# A helical minibinder on a bacterial fibronectin type-III domain

The starting design is a 92-residue minibinder that lays its second and third helices against a bacterial fibronectin type-III domain-containing protein.

Target: MRPRSFALFACLLLLSAPVASSQQGAEPTVTDFKAQPLYRAAHLTWKVRGRSERPVTFQILRSDTFVEGPYTEVAVFPSTPAKGTYEYVDKSVGTEAKYYYKLIIKETGEALGPTPTRPYFSPPAT

Starting design: HYRRYYGDYNYRDAREFARSLERELDQLGLSELERENFEAMRADFLAALARIEARLEAGEISYEEYRRRRREYFDWLYRNFYLAKEYARERQ

Co-folded model of the target and the binder:
């Protein structure tokens, strides 16, 4: 008799398991993370490369003064399926200091930045 | 009244000055964000000038100090207007 059941079962497991599940989506999905100064604000922009099959979560972090941190979360929001260009306006900066921004994709851990900016000139004292 | 002597001629009217800068920016075709950005600066400009005028009237600062601070605020708004104009041009 031929030993079919063992070989067929092993072949099916090998065919169904391997290649698709061994790699997580490691390819970067965002580019062009930029910070533009505004008056008492910063305008952040970035692009999503390619088609996004699943929504991702953008996390925006800021450090005040120091590039090494500490970084705090200033915004979190999901991607939109049809949208390739994104922006956020951080209005929680009120002084003429240097600010550093990072963009994180929570699902992959992909990080962009730090990207520096400073607001427009502060007014003179009254 | 010091305000009457030194209003329009030697120190441009603050609202008219800010409006003239807004008209220049409008000719560049501002985005909504760029318009809001200048409006915030204009609001702080007018509020600051109202404050130093009140301090002059209260005798807390001299007329010379008032003139100096007024020039500083006009210069400040103009410097930021110039940045806004440069960024609007580069966007295009």
């Amino acid at each position: 008799m031929r030993p079919r059941s063992f070989a067929l079962f092993a072949c099916l497991l090998l065919l169904s398991a391997p290649v698709a599940s061994s790699q997580q989506g490691a390819e970067p999905t965002v580019t062009d993370f930029k910070a533009q100064p505004l008056y008492r604000a910063a305008h952040l922009t970035w692009k999503v490369r390619g088609r996004s099959e699943r929504p991702v979560t953008f996390q925006i972090l800021r450090s005040d003064t120091f590039v090494e941190g500490p970084y705090t979360e200033v915004a979190v929001f999901p991607s939109t399926p049809a949208k390739g260009t994104y922006e956020y306006v951080d209005k929680s900066v009120g002084t003429e200091a240097k600010y550093y921004y990072k963009l994180i994709i929570k699902e992959t851990g992909e990080a962009l930045g730090p990207t520096p900016t400073r607001p427009y000139f502060s007014p003179p004292a009254t | 009244h010091y305000r009457r002597y030194y209003g329009d001629y030697n120190y441009r009217d603050a609202r008219e000055f800010a409006r003239s800068l807004e008209r220049e920016l409008d000719q560049l075709g501002l985005s909504e964000l760029e318009r809001e950005n200048f409006e915030a600066m204009r609001a702080d400009f007018l509020a600051a000038l109202a404050r130093i005028e009140a301090r002059l009237e209260a005798g807390e600062i001299s007329y010379e100090e008032y003139r100096r601070r007024r020039r500083e605020y006009f210069d400040w708004l103009y410097r930021n207007f110039y940045l806004a104009k440069e960024y609007a041009r580069e966007r295009q």

Helix 2 runs from the target's strands, where binder L33 sits, past the loop holding target Y39 and R40, to the target's last residue, T126. Helix 3 follows the target's C-terminal tail, Y120 to T126, with binder W76 resting midway along it. All structures and binding effects described here come from a prediction model, not from laboratory experiments.

Each design changes the parent, the best binder so far, and is compared with it.

## The target's C-terminal tail

The first design combines R55H and L83W, and is predicted to bind much more weakly. Binder R55 hydrogen-bonds to the backbone of target T126, whereas the shorter histidine makes no steady contact. On helix 3, L83 lies against target Y120 and F121. Tryptophan keeps only Y120, and nearby binder Y87 loses its hold on that ring.

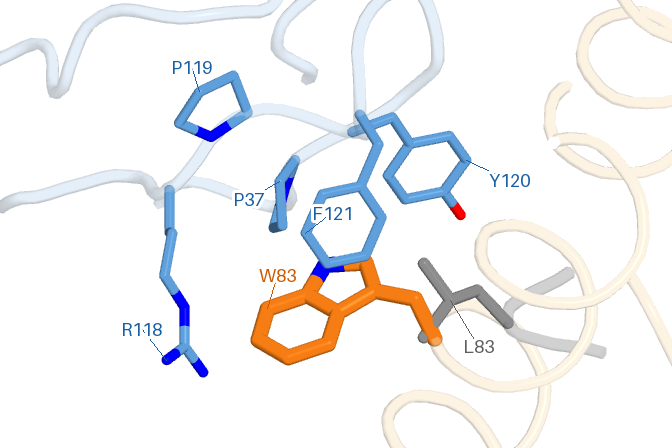
L83W beside target Y120 and F121, with the old side chain gray, the new one orange and target residues blue. Here and below, any dashes link polar atoms that lie close in one sampled model; the text goes by what most predictions agree on, which may be fewer bonds.

With Y73I and L83W, the modelled interaction gets much weaker. Binder Y73 packs against target P124 and T126 and hydrogen-bonds to their backbone, while isoleucine has no hydroxyl and only grazes them. W83 again misses target F121, as do binder R79 and N80, suggesting a disturbed fit around that ring.

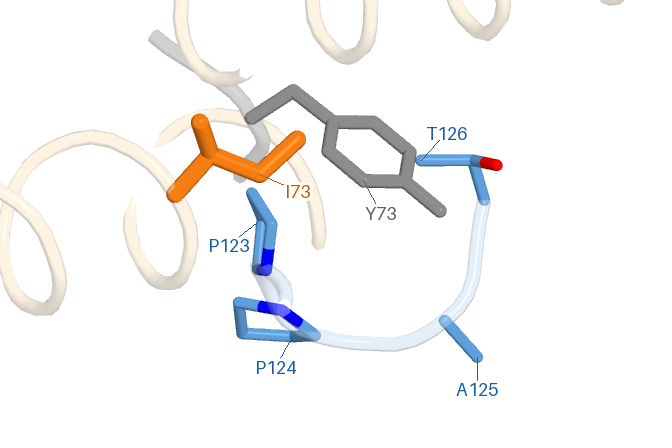
Y73I beside target P123 to T126.

## Helix 2 along the strands and the Y39 loop

Pairing N37Y with M41L makes predicted binding far weaker. In the parent, N37 touches target L38 and hydrogen-bonds to the Y39 backbone, and M41 lies against target Y39 and Y120. The variant has no reliable pose, so its contacts cannot explain the loss.

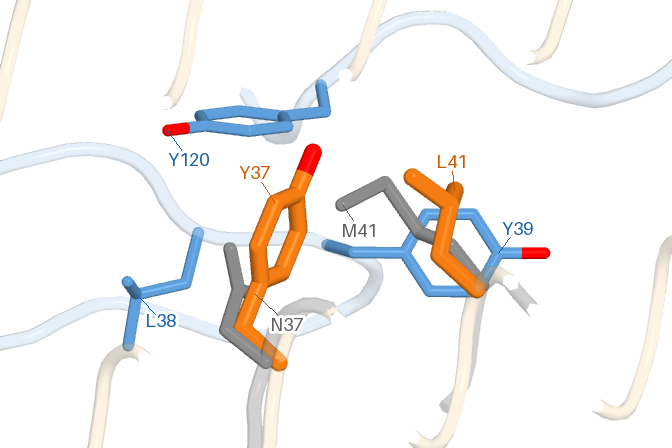
N37Y and M41L near target L38, Y39 and Y120, with the variant laid onto the parent's pose.

L33H with R51H leaves the modelled interaction about the same. Histidine at 33 keeps leucine's contacts with target H43 and V89, gives up L38 and adds a hydrogen bond to target E87, perhaps an even trade. H51 rests against target T126, as the arginine does.

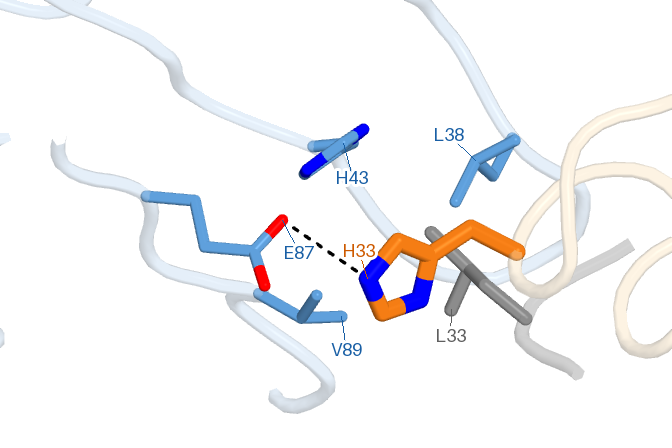
L33H among target L38, H43, E87 and V89.

A design carrying N37Y and A84L is predicted to bind much more weakly. The tyrosine spreads over target P37, L38 and Y39 but lacks asparagine's backbone hydrogen bond. On helix 3, A84 grazes target Y120, while the leucine finds no steady partner and binder Y87 leaves Y120.

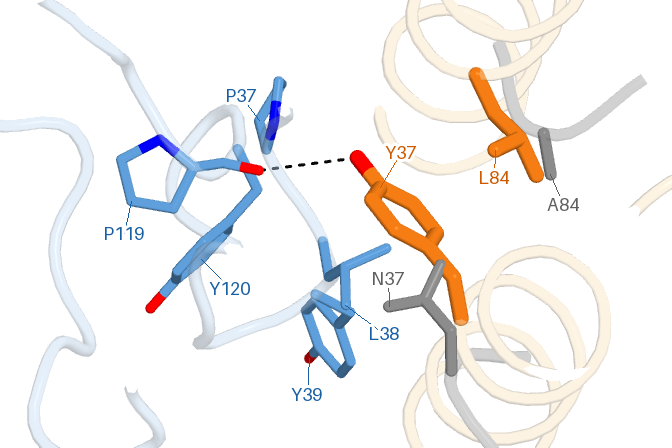
N37Y and A84L near target P37, L38, Y39 and Y120.

The modelled interaction also gets much weaker with N37W and A84L. Tryptophan touches target L38 and Y39 without the hydrogen bond, and L84 again has no steady contact. Binder M41, N80 and Y87 all lose target Y120, so the added bulk may be holding the helices away from it.

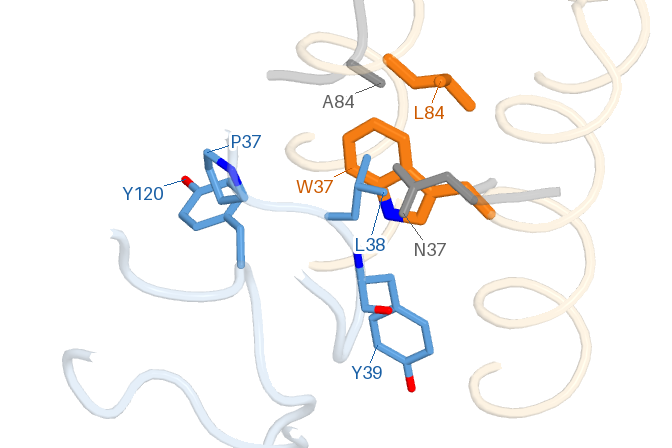
N37W and A84L near target P37, L38, Y39 and Y120.

L33F and R55A together weaken predicted binding greatly. Phenylalanine meets the same target residues as leucine: L38, H43 and V89. The visible losses are at target T126, where alanine cannot replace arginine's hydrogen bond and binder R51 and Y73 stop packing.

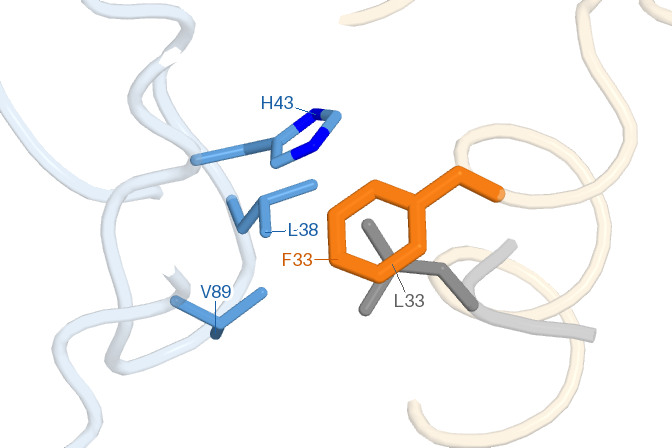
L33F beside target L38, H43 and V89.

When L33F is joined by R79Q, the design is predicted to bind more weakly. Here the ring shifts to target E87 and V89, leaving L38 and H43. Q79 on helix 3 keeps arginine's contact with target F121, so the contacts point toward position 33, though neither change is tested alone.

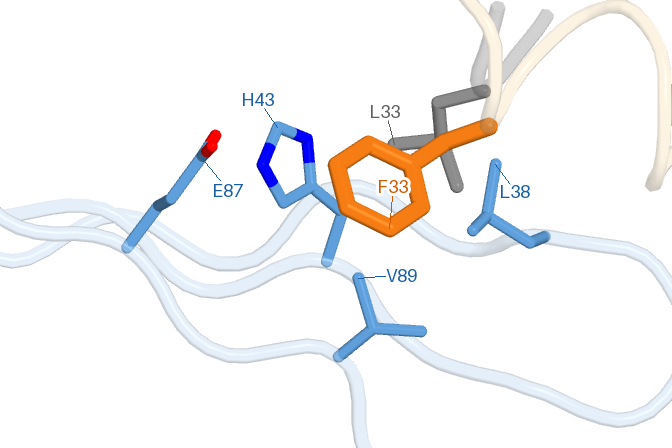
L33F among target L38, H43, E87 and V89.

## Around F121 and the tail prolines

R55N with R79N produces little change in predicted binding. N79 still touches target F121, and binder Y2 joins it. N55 loses the hydrogen bond to target T126, and binder R69 and Y73 also give up contacts there. Those losses around T126 therefore do not, by themselves, explain the earlier large drops.

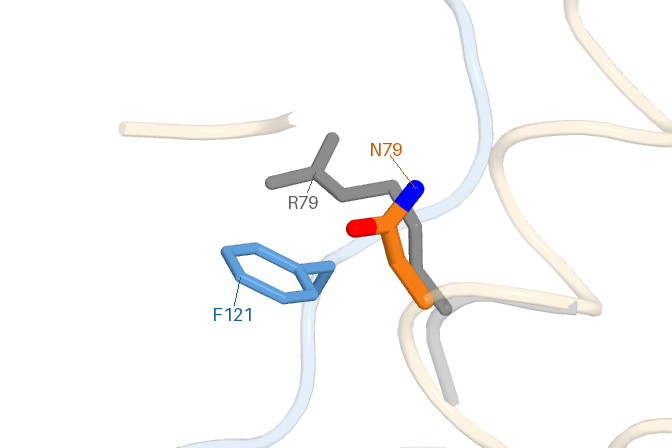
R79N beside target F121.

The modelled interaction gets weaker with L33Q and Y73V. Glutamine hydrogen-bonds to target E87 and keeps V89, but leaves L38 and H43. The small valine only brushes target P124 and makes none of tyrosine's hydrogen bonds, while binder N80 loses its grip on target F121.

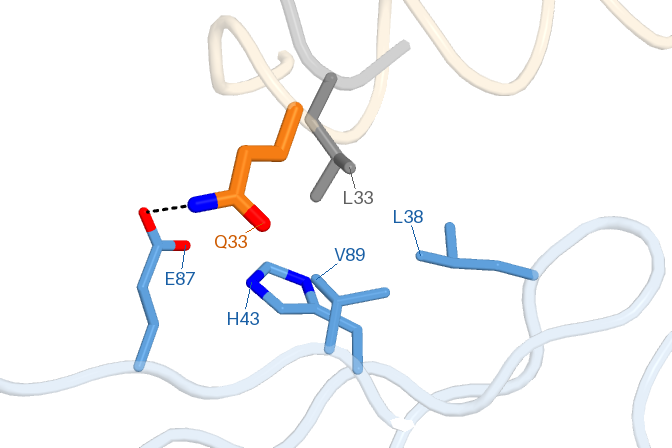
L33Q among target L38, H43, E87 and V89.

Combining N37Q and L83F gives much weaker predicted binding. Glutamine preserves both the contact with target L38 and the hydrogen bond to the Y39 backbone. F83, like tryptophan, touches target Y120 but not F121, and binder Y87 loses Y120. An aromatic ring at 83 may fit this pair less well than leucine, although the longer side chain at 37 could also contribute.

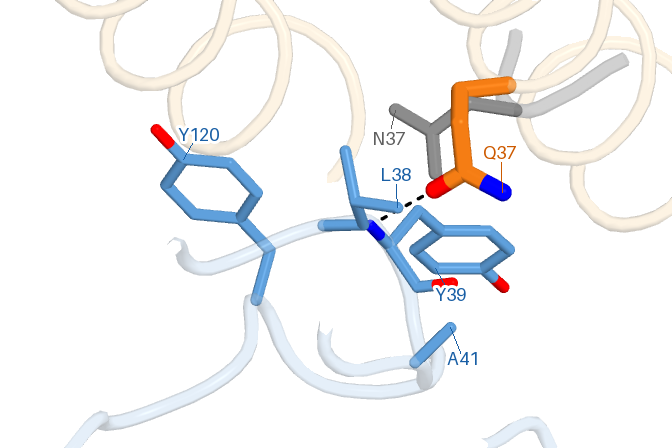
N37Q beside target L38, Y39, A41 and Y120.

With Y73L and N80P, the binder is predicted to bind more weakly. Leucine only skims target P123 and P124, where tyrosine anchors the tail. Proline keeps target Y120 but cannot donate asparagine's hydrogen bond to the F121 backbone, and it tends to distort helices. Binder W76 and R79 lose F121 too.

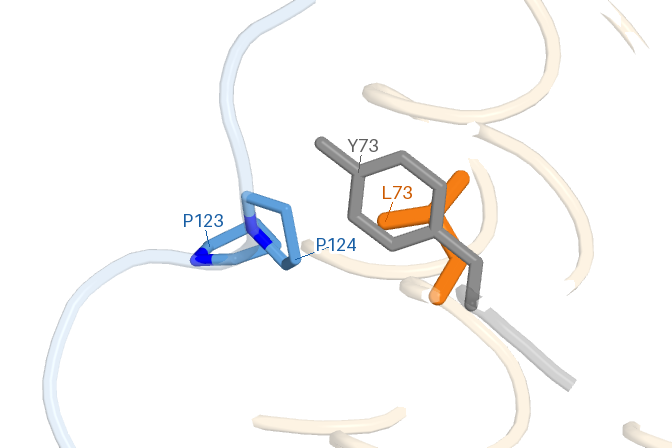
Y73L near target P123 and P124, with the parent laid onto the new pose.

## The Y39 loop and its surroundings

A40S and R89L make the modelled interaction stronger. Serine at 40 on helix 2 barely reaches target Y39, just like alanine, and position 89 on helix 3 has no steady target contact before or after. Binder E34 gains a hydrogen bond to target Q36, and binder R69 packs against target T126, but the changed residues' own contacts do not explain the gain. This design becomes the parent.

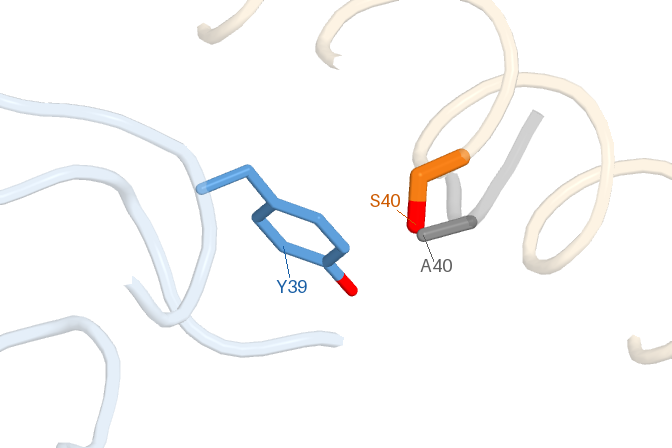
A40S beside target Y39.

N37K with S40R is predicted to bind far more weakly. In this parent, N37 hydrogen-bonds to target Y120 as well as the Y39 backbone. Lysine makes neither bond and only grazes target Q36, P37 and L38. Arginine loses serine's faint contact with Y39. Both add positive charge near the target's own R40, which may be unfavorable.

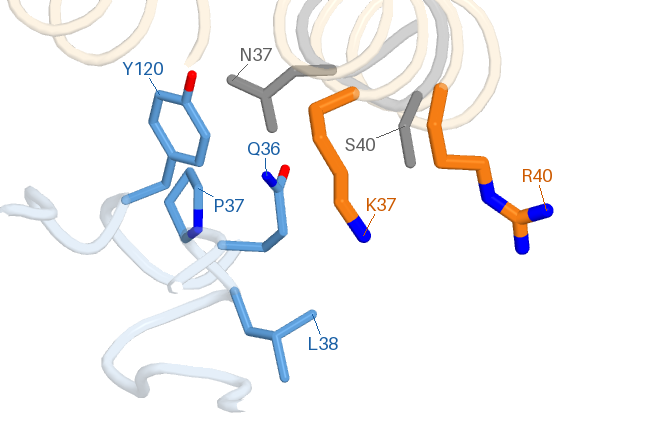
N37K and S40R near target Q36, P37, L38 and Y120, with the parent laid onto the new pose.

For N37W plus N80I, the modelled interaction gets much weaker. The two asparagines hydrogen-bond to the target backbone, N37 at Y39 and N80 at F121, and both give way to bulkier hydrophobic residues. No dependable pose emerges, so the loss of these anchors is only a plausible cause.

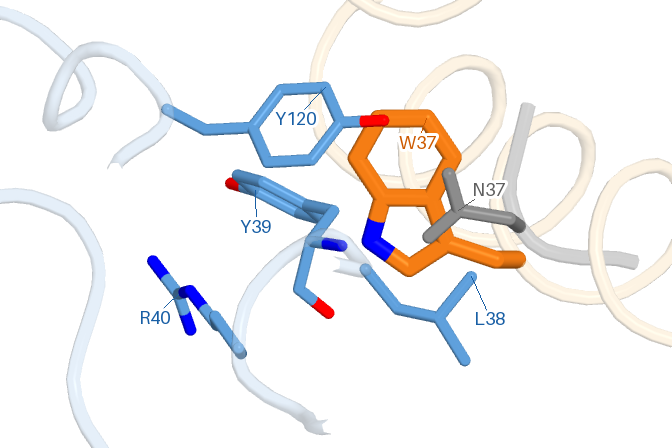
N37W near target L38, Y39, R40 and Y120, with the variant laid onto the parent's pose.

## Helix 3 between the strands and the tail

Predicted binding holds roughly steady with N80W and Y87W. W80 keeps target Y120 but loses F121 and its backbone hydrogen bond, so that bond appears dispensable in this setting. Binder Y87 touches target P37, R118 and Y120 and hydrogen-bonds to the P119 backbone. W87 instead lies along target K34 to P37, which may compensate.

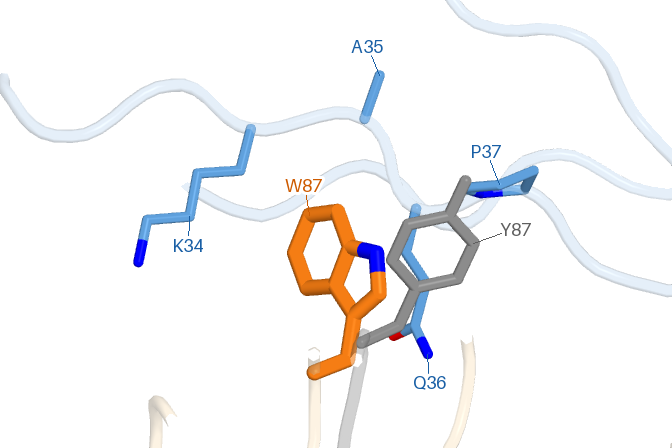
Y87W along target K34 to P37, with the parent laid onto the new pose.

A design with R69K and Y87R is predicted to bind more tightly. K69 keeps arginine's contacts with target T126 and adds a hydrogen bond to the A125 backbone. R87 leaves target R118 to Y120 for the strands, lying against Q36 and L38 and hydrogen-bonding to H43 and the P37 backbone. Its long chain and polar tip seem suited to this mixed surface, though either change could supply the gain. Both are carried forward.

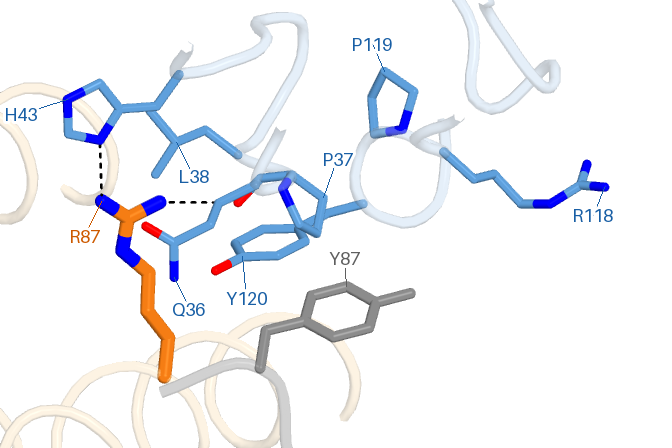
Y87R among target Q36, P37, L38, H43 and R118 to Y120.

With Y73M and A84L, the modelled interaction gets stronger. Methionine gives up tyrosine's hydrogen bonds but packs against target P124, which the branched isoleucine, valine and leucine only brushed. L84 now rests on target Y120, improving on alanine's glancing contact, and the backbone of binder L83 gains a hydrogen bond to Y120. Earlier, L84 found no partner in designs with Y87 and an aromatic residue at 37, so its fit probably depends on its neighbors. Both changes are kept.

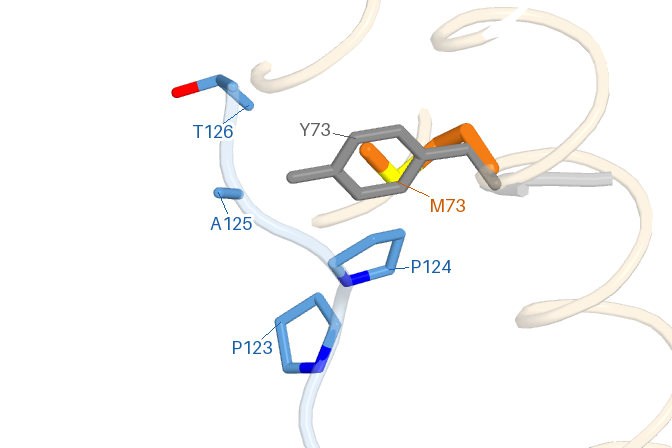
Y73M beside target P123 to T126.

## What this target wants

The best design carries A40S, R69K, Y73M, A84L, Y87R and R89L. It has a confidently modelled interface and is predicted to bind much more tightly than the starting design.

Final design: HYRRYYGDYNYRDAREFARSLERELDQLGLSELERENFESMRADFLAALARIEARLEAGEISYEEYRRKRREMFDWLYRNFYLLKERALERQ

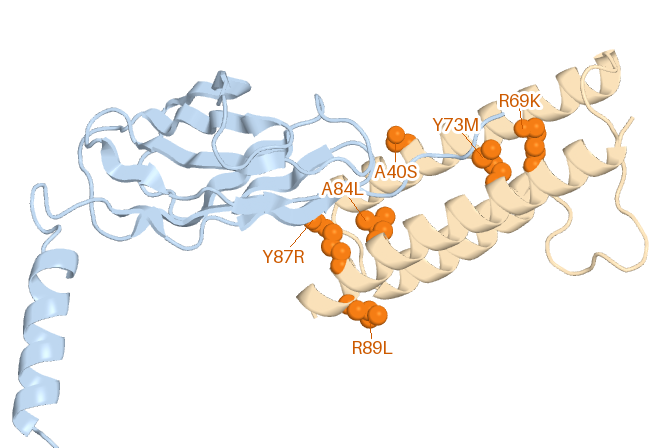
The final complex, with the target pale blue, the binder pale orange and side chains that differ from the start shown as orange spheres.

On helix 2, the predictions favor a small amide, binder N37, against the backbone of target Y39. Every design replacing it is predicted to bind much more weakly, although each carries a second change. Binder L33 suits the strand patch of target L38, H43 and V89, with histidine apparently tolerated. Binder M41 covers target Y39 and Y120, and D44 forms a salt bridge with target R40.

On helix 3, binder W76 spans target Y39 and F121 to P124, though it is never varied. The predictions favor leucines at 83 and 84 around target Y120, a side chain at 73 that reaches target P124, such as methionine or tyrosine, and arginine at 87 for polar contacts with target Q36 and H43. Basic residues at binder 51, 55 and 69 surround the end of the tail, but some substitution is tolerated there.

The predictions argue against larger residues at binder 37, aromatics at 83, branched aliphatics at 73, phenylalanine at 33 and proline at 80. Because the changes come in pairs, these are patterns across designs rather than isolated effects.